Researcher: The target is a DUF1907 domain-containing protein from Strongyloidea: MGDLGVSAQPGPGEVVHIKCSQRIGKESFPQCIQESLARHYGQSCVSLAGIFALLRGNASVHIAPDFPDKSFRSREEFDQWLQIFNLSAPLICASVINSYDPGFGLRMHHTHCYSSHNDAGHFNNDITPETVEYEGWFTAAEKIYRID

The starting design is a 69-residue minibinder: SLKDLAKEADKAGEEGNPSKTVKVGNISLKLYTFKYDDDYYLAIVLTIRDKKTGKVKRKITFFILLLPN

How does it sit?

Modeller: Every structure and binding effect here is a computational prediction, not a measurement. The binder's fourth strand pairs with a target strand, through backbone hydrogen bonds from binder T61 and F63 to target I147 and Y145. Its sheet covers a hydrophobic face that includes target I51, I92, Y114 and W137, while binder R58 forms salt bridges with target D119 and D148.

Researcher: True or false: the first trial, K57->L, weakens the binder.

Modeller: True, binding is predicted to weaken, so the start remains the running best. Neither side chain holds a steady target contact from this fourth-strand position. Binder L67 loses its packing against target P12, but the contacts offer no clear explanation.

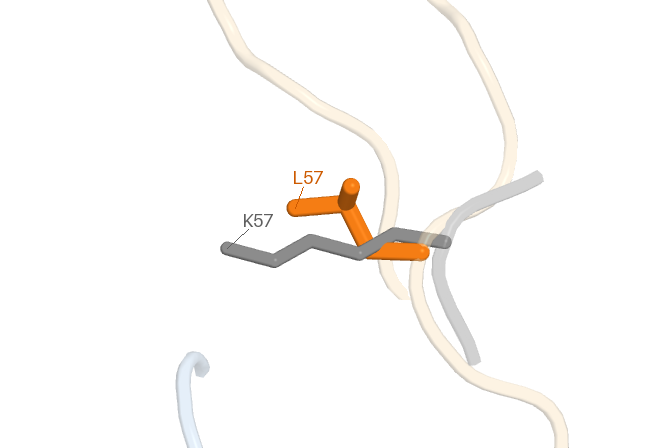
Binder substitution K57->L, with the old side chain gray and the new one orange; target residues, blue in close-ups, are too distant to appear here. Only one of the repeated predictions is pictured each time, with dashes for its possible hydrogen bonds; the discussion ignores those that don't recur across predictions.

Researcher: Predict the consequence of I44->M + I48->Q + L66->N for target engagement.

Modeller: Probably much weaker engagement, with no reliable bound arrangement. In the binder's third strand, I44 touched target I51 and I48 touched target S116; in the fourth, L66 lay against target G13 and T139. Lost hydrophobic packing may be responsible, but no single substitution can be blamed.

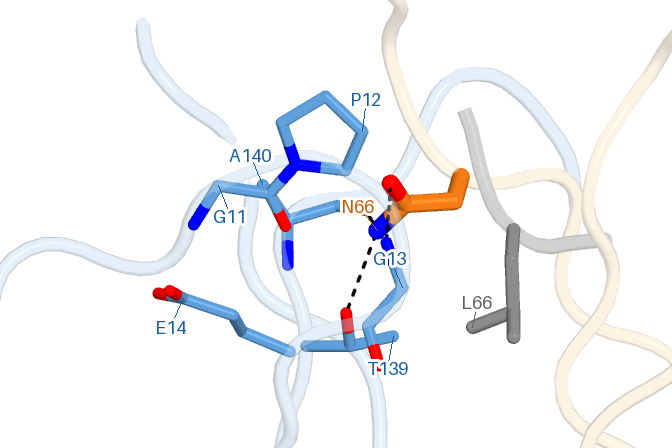
Binder L66->N near target G13 and T139.

Researcher: Say whether R58->D + P68->I hurts or helps binding.

Modeller: It hurts badly in the prediction, which can no longer place the binder with confidence. Aspartate puts a negative charge where arginine paired with target D119 and D148, so repulsion is plausible. Binder P68 only grazed target P12 from the tail, though its replacement may contribute.

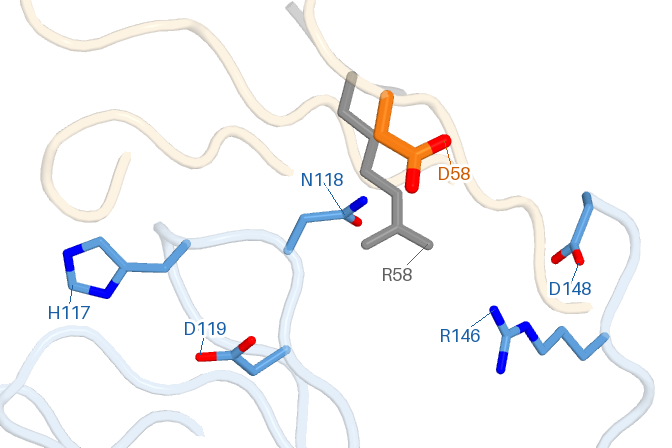
Binder R58->D near target D119, R146 and D148.

Researcher: Should F62->Q + L67->E be considered a downgrade from the running best?

Modeller: Yes, a large predicted downgrade, leaving the docking uncertain. Binder F62 sat among target I51, A94, Y114, I144 and R146, while binder L67 rested against target P12 and A140. Glutamine probably suits that mostly nonpolar pocket poorly, but this trial does not isolate it.

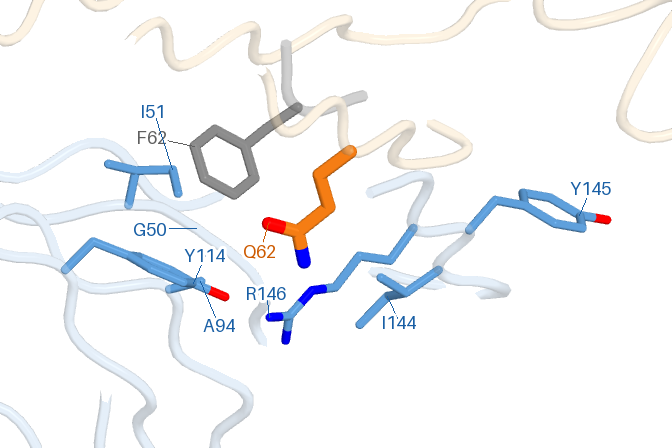
Binder F62->Q among target I51, A94, Y114 and I144.

Researcher: True or false: I64->Q weakens binding.

Modeller: True, it is predicted to be far weaker, and no convincing complex emerges. This fourth-strand isoleucine fitted against target A49, T139 and I144. Burying an amide costs its hydrogen bonds to water, and this patch probably offers too little in return.

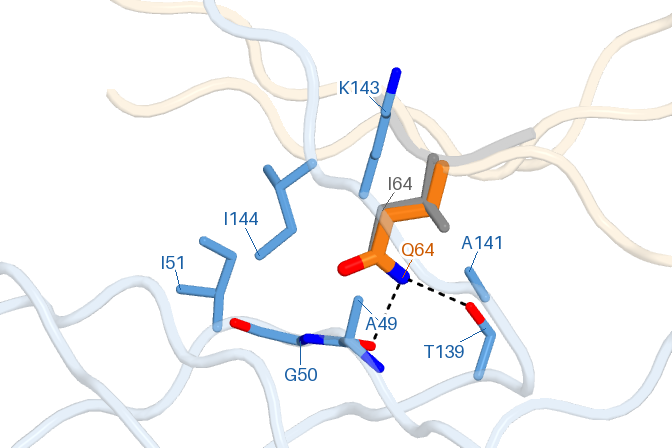
Binder I64->Q near target A49, T139 and I144.

Researcher: What should I27->M + L67->K do to engagement?

Modeller: Probably strengthen it, and this becomes the running best. In the binder's second strand, methionine keeps isoleucine's contacts with target P90, I92 and S116 and also reaches S115. In the tail, lysine gives up target P12 but forms a salt bridge with target E142. Either could account for the gain.

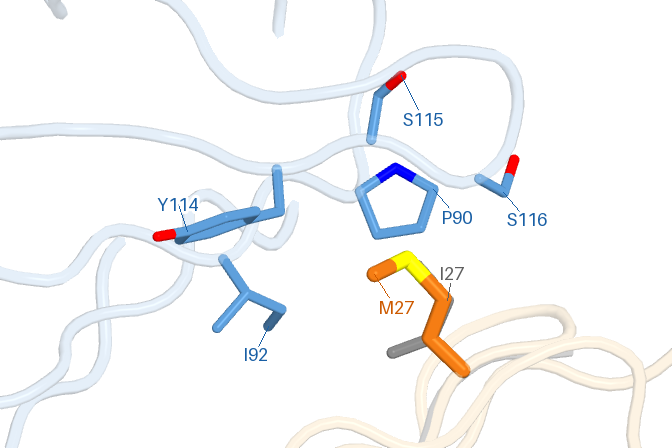
Binder I27->M beside target P90, I92, S115 and S116.

Researcher: Does I60->R + N69->Y hurt or help?

Modeller: It is predicted to hurt greatly, with no dependable placement. Binder I60, in the fourth strand, lay against target Y114, R146 and D148, while the binder's terminal N69 just brushed target P12. Arginine may spoil that packing and repel target R146, although the tyrosine cannot be cleared.

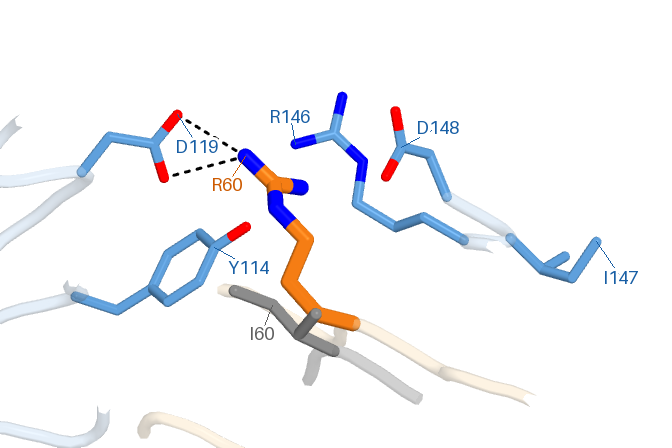
Binder I60->R near target Y114, R146 and D148.

Researcher: Is N26->D + R58->F a downgrade?

Modeller: Yes, a steep one by prediction, and the binding geometry becomes unclear. Phenylalanine cannot reproduce arginine's salt bridges to target D119 and D148. That seems the likelier cause, since binder N26, in a loop, had only marginal contact with target S116.

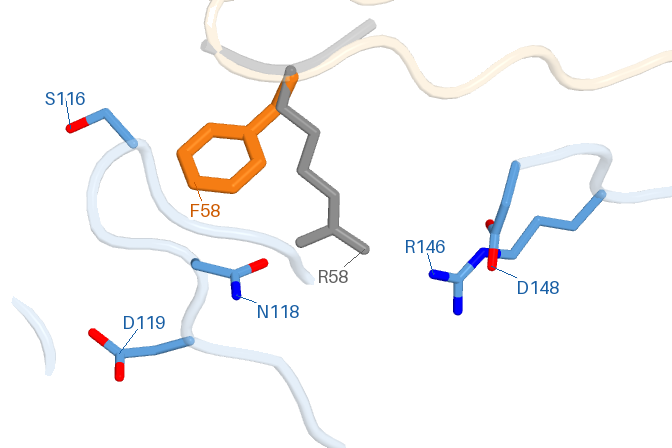
Binder R58->F near target N118, D119 and D148.

Researcher: True or false: L31->Y + R58->K + F63->L makes a weaker binder.

Modeller: True, much weaker as modelled. Binder position 31 still meets target W137, and position 63 keeps target Y145 and I147. Lysine, however, loses both salt bridges and leans on target N118, still near the positive target R146. Charge alone may be insufficient without arginine's reach, though the accompanying substitutions blur that inference.

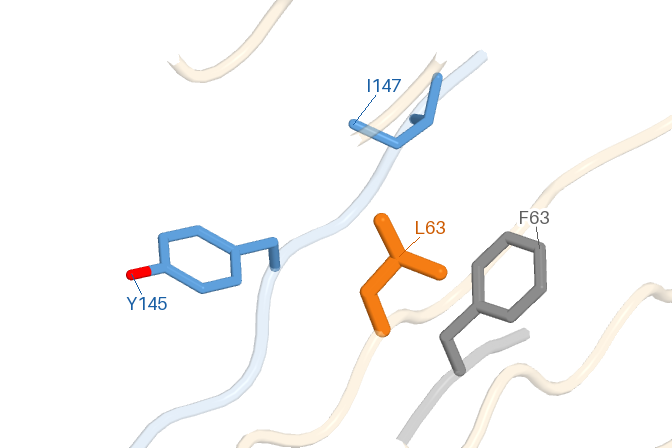
Binder F63->L beside target Y145 and I147.

Researcher: Predict the consequence of Y40->W.

Modeller: Probably far weaker engagement. Neither ring makes steady target contact from this third-strand position. Elsewhere some contacts form, while binder L42 leaves target V15, binder F62 leaves target I144, and binder K67 loses its backbone bond to target G13. The effect may be indirect, through altered seating.

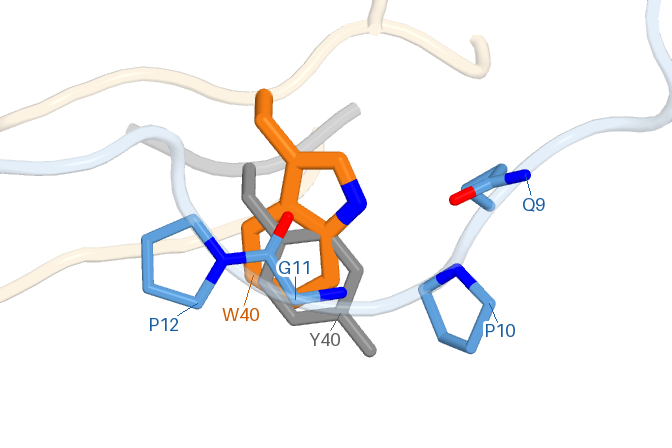
Binder Y40->W near target Q9, P10, G11 and P12.

Researcher: Say whether L66->Q hurts or helps.

Modeller: It helps predicted binding and is carried forward. At the end of the fourth strand, leucine simply rested on target T139. Glutamine keeps that contact and hydrogen-bonds to both target T139 and the backbone of target G13. Those bonds may outweigh binder K67 losing its links to target G13 and E142.

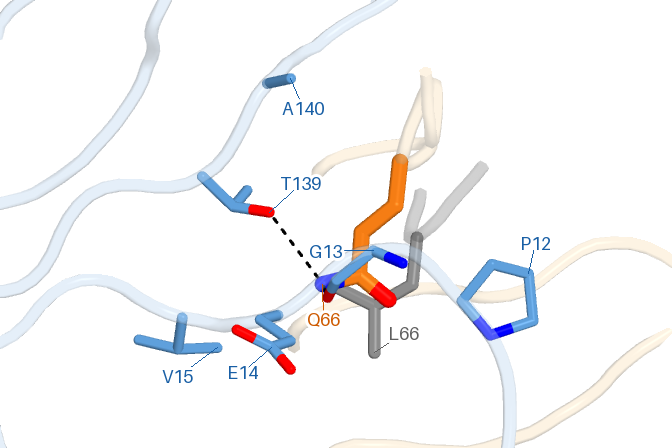
Binder L66->Q beside target G13 and T139.

Researcher: Would I64->L be a step down from the new running best?

Modeller: Yes, a predicted downgrade. Leucine retains target A49, T139 and I144 but misses A141, and binder K57 loses a hydrogen bond to the backbone of target S116. The two side chains are the same size, so this site seems sensitive to branching as well as polarity.

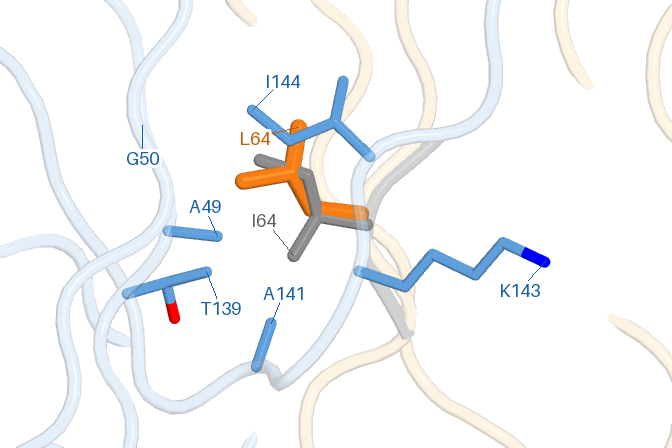
Binder I64->L among target A49, T139, A141 and I144.

Researcher: True or false: T61->Y weakens binding.

Modeller: True, predicted binding falls sharply, with no trustworthy bound structure. Threonine paired with target I147 through its backbone, which tyrosine could also do, so that contact does not explain the result. The bulky ring may disturb the paired strands.

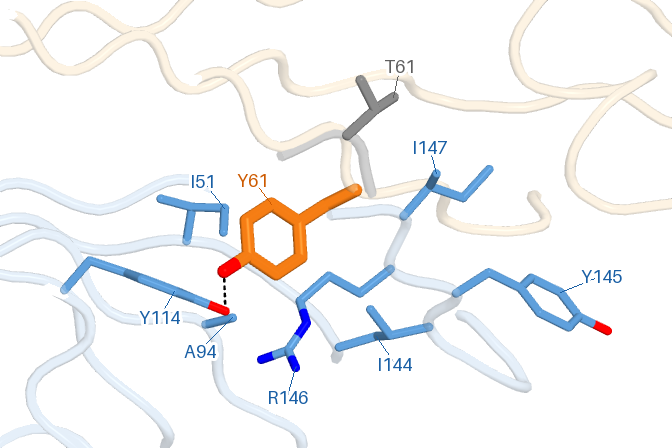
Binder T61->Y near target Y145, R146 and I147.

Researcher: What do you expect from Y40->W on the present running best?

Modeller: Probably stronger engagement, and it is kept. With binder Q66 in place, the tyrosine already touches target P12. Tryptophan keeps that contact, lies against target G11 and hydrogen-bonds to its backbone. The same substitution did badly before L66->Q, suggesting that glutamine settles this target loop within the ring's reach.

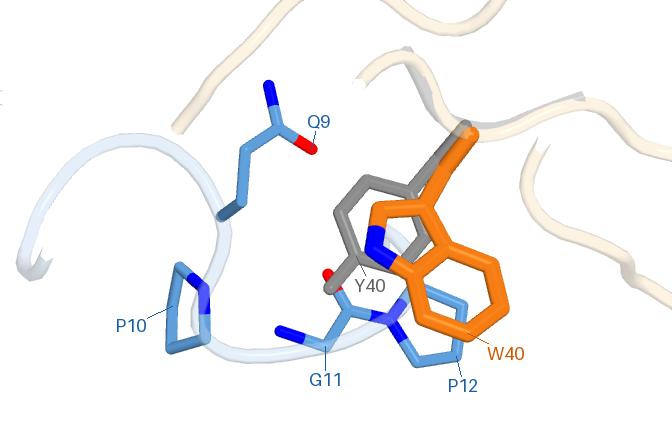
Binder Y40->W beside the target loop from Q9 to P12.

Researcher: Does F62->W hurt or help?

Modeller: Neither; predicted binding is about the same, so the running best stands. Tryptophan meets target I51, A94, Y114 and R146, just as phenylalanine does, while peripheral contacts come and go. The pocket apparently accepts either aromatic ring.

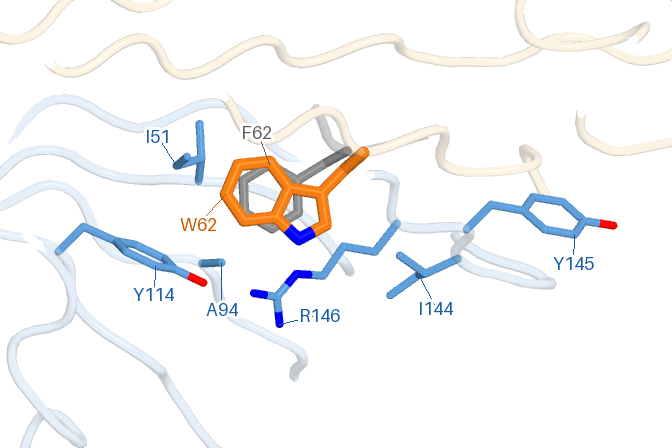
Binder F62->W among target I51, A94, Y114 and R146.

Researcher: Should R58->Y count as a downgrade?

Modeller: Yes, a large one in the prediction. Arginine hydrogen-bonded to target N118 and paired with target D119 and D148; tyrosine merely rests against N118. This substitution comes alone, so it is the clearest sign that arginine's polar network matters.

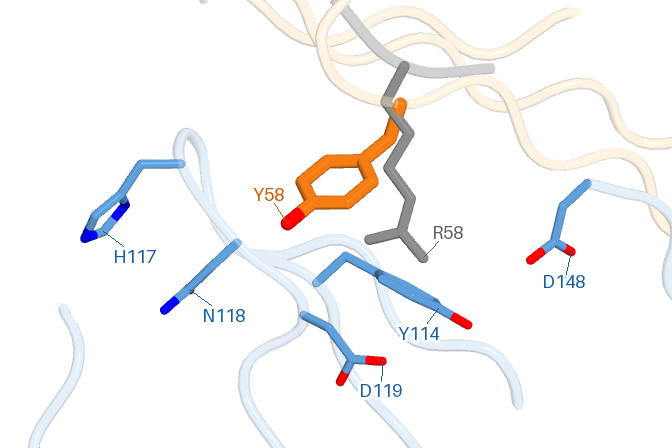
Binder R58->Y near target N118, D119 and D148.

Researcher: True or false: L29->K + K35->Q + K67->A weakens the binder.

Modeller: True, it is expected to bind far more weakly. In the second strand, binder L29 covered target I51 and I92, whereas lysine abandons them for target W137. Binder position 35 loses only a glancing touch on target Q9. Alanine at binder 67 keeps a backbone bond to target A140 but loses target E142. Uncovering the hydrophobic patch is a plausible cause, though not an isolated one.

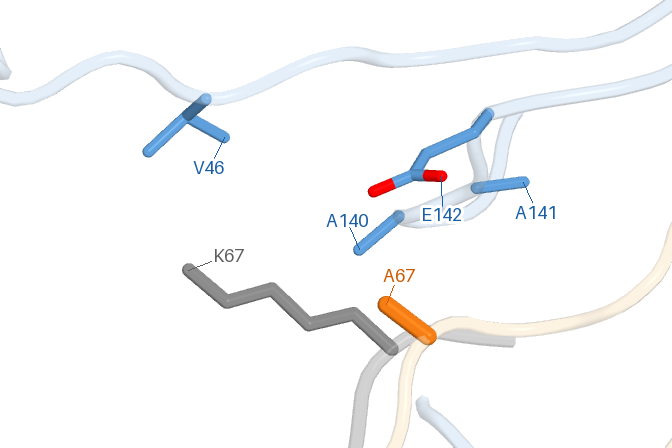
Binder K67->A near target A140, A141 and E142.

Researcher: Predict the consequence of V22->L + F62->W + F63->I.

Modeller: Probably stronger engagement, making this the running best. Binder position 22, in the first strand, stays on target W137, and position 62 keeps its pocket partners. Binder I63 retains the backbone bond and packing with target Y145 but loses target I147. Elsewhere, binder N26 gains a hydrogen bond to the backbone of target S116. F62->W alone also produced that bond without an improvement, so the other substitutions or the combination probably matter; the contacts do not show how.

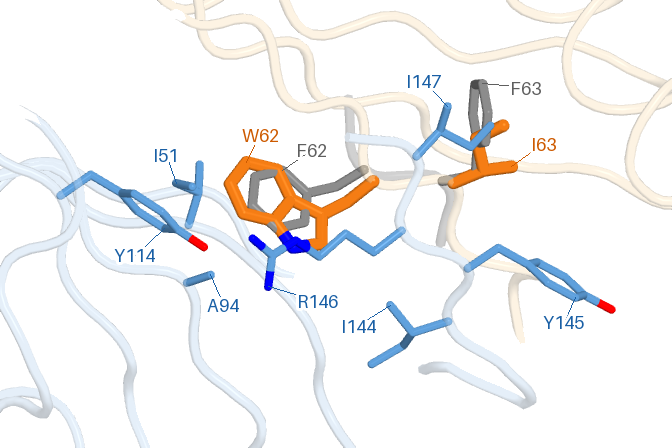
Binder F62->W + F63->I near target I51, Y114, Y145 and I147.

Researcher: Which design is best overall?

Modeller: That one, carrying V22->L + I27->M + Y40->W + F62->W + F63->I + L66->Q + L67->K. It is predicted to bind far better than the start, with a confidently modelled interface. Its sequence is: SLKDLAKEADKAGEEGNPSKTLKVGNMSLKLYTFKYDDDWYLAIVLTIRDKKTGKVKRKITWIILQKPN

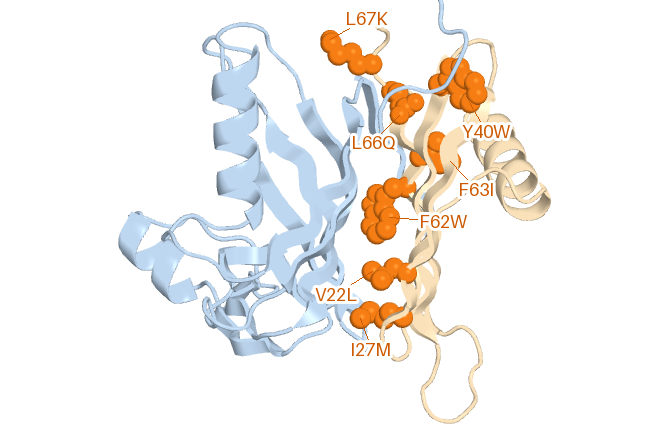
The final complex, with the target pale blue, the binder pale orange and side chains that differ from the start as orange spheres.

Researcher: What does this target want from a binder?

Modeller: The predictions favor a strand paired with the target's E142 to I147 stretch, backed by a hydrophobic sheet. On the binder, that means an aromatic ring at 62, isoleucine at 64 and, on less direct evidence, nonpolar side chains at 29 and 60. Arginine at 58 serves target D119 and D148. At the rim, the predictions favor glutamine at binder 66 for hydrogen bonding, and tryptophan at 40 only once that glutamine is present. Methionine at 27 and lysine at 67 are supported as a pair.

They argue against replacing binder R58, putting tyrosine at 61 or leucine at 57, changing the branching at 64, and pushing polar side chains into the hydrophobic center. Polar groups fare best where the target offers them partners.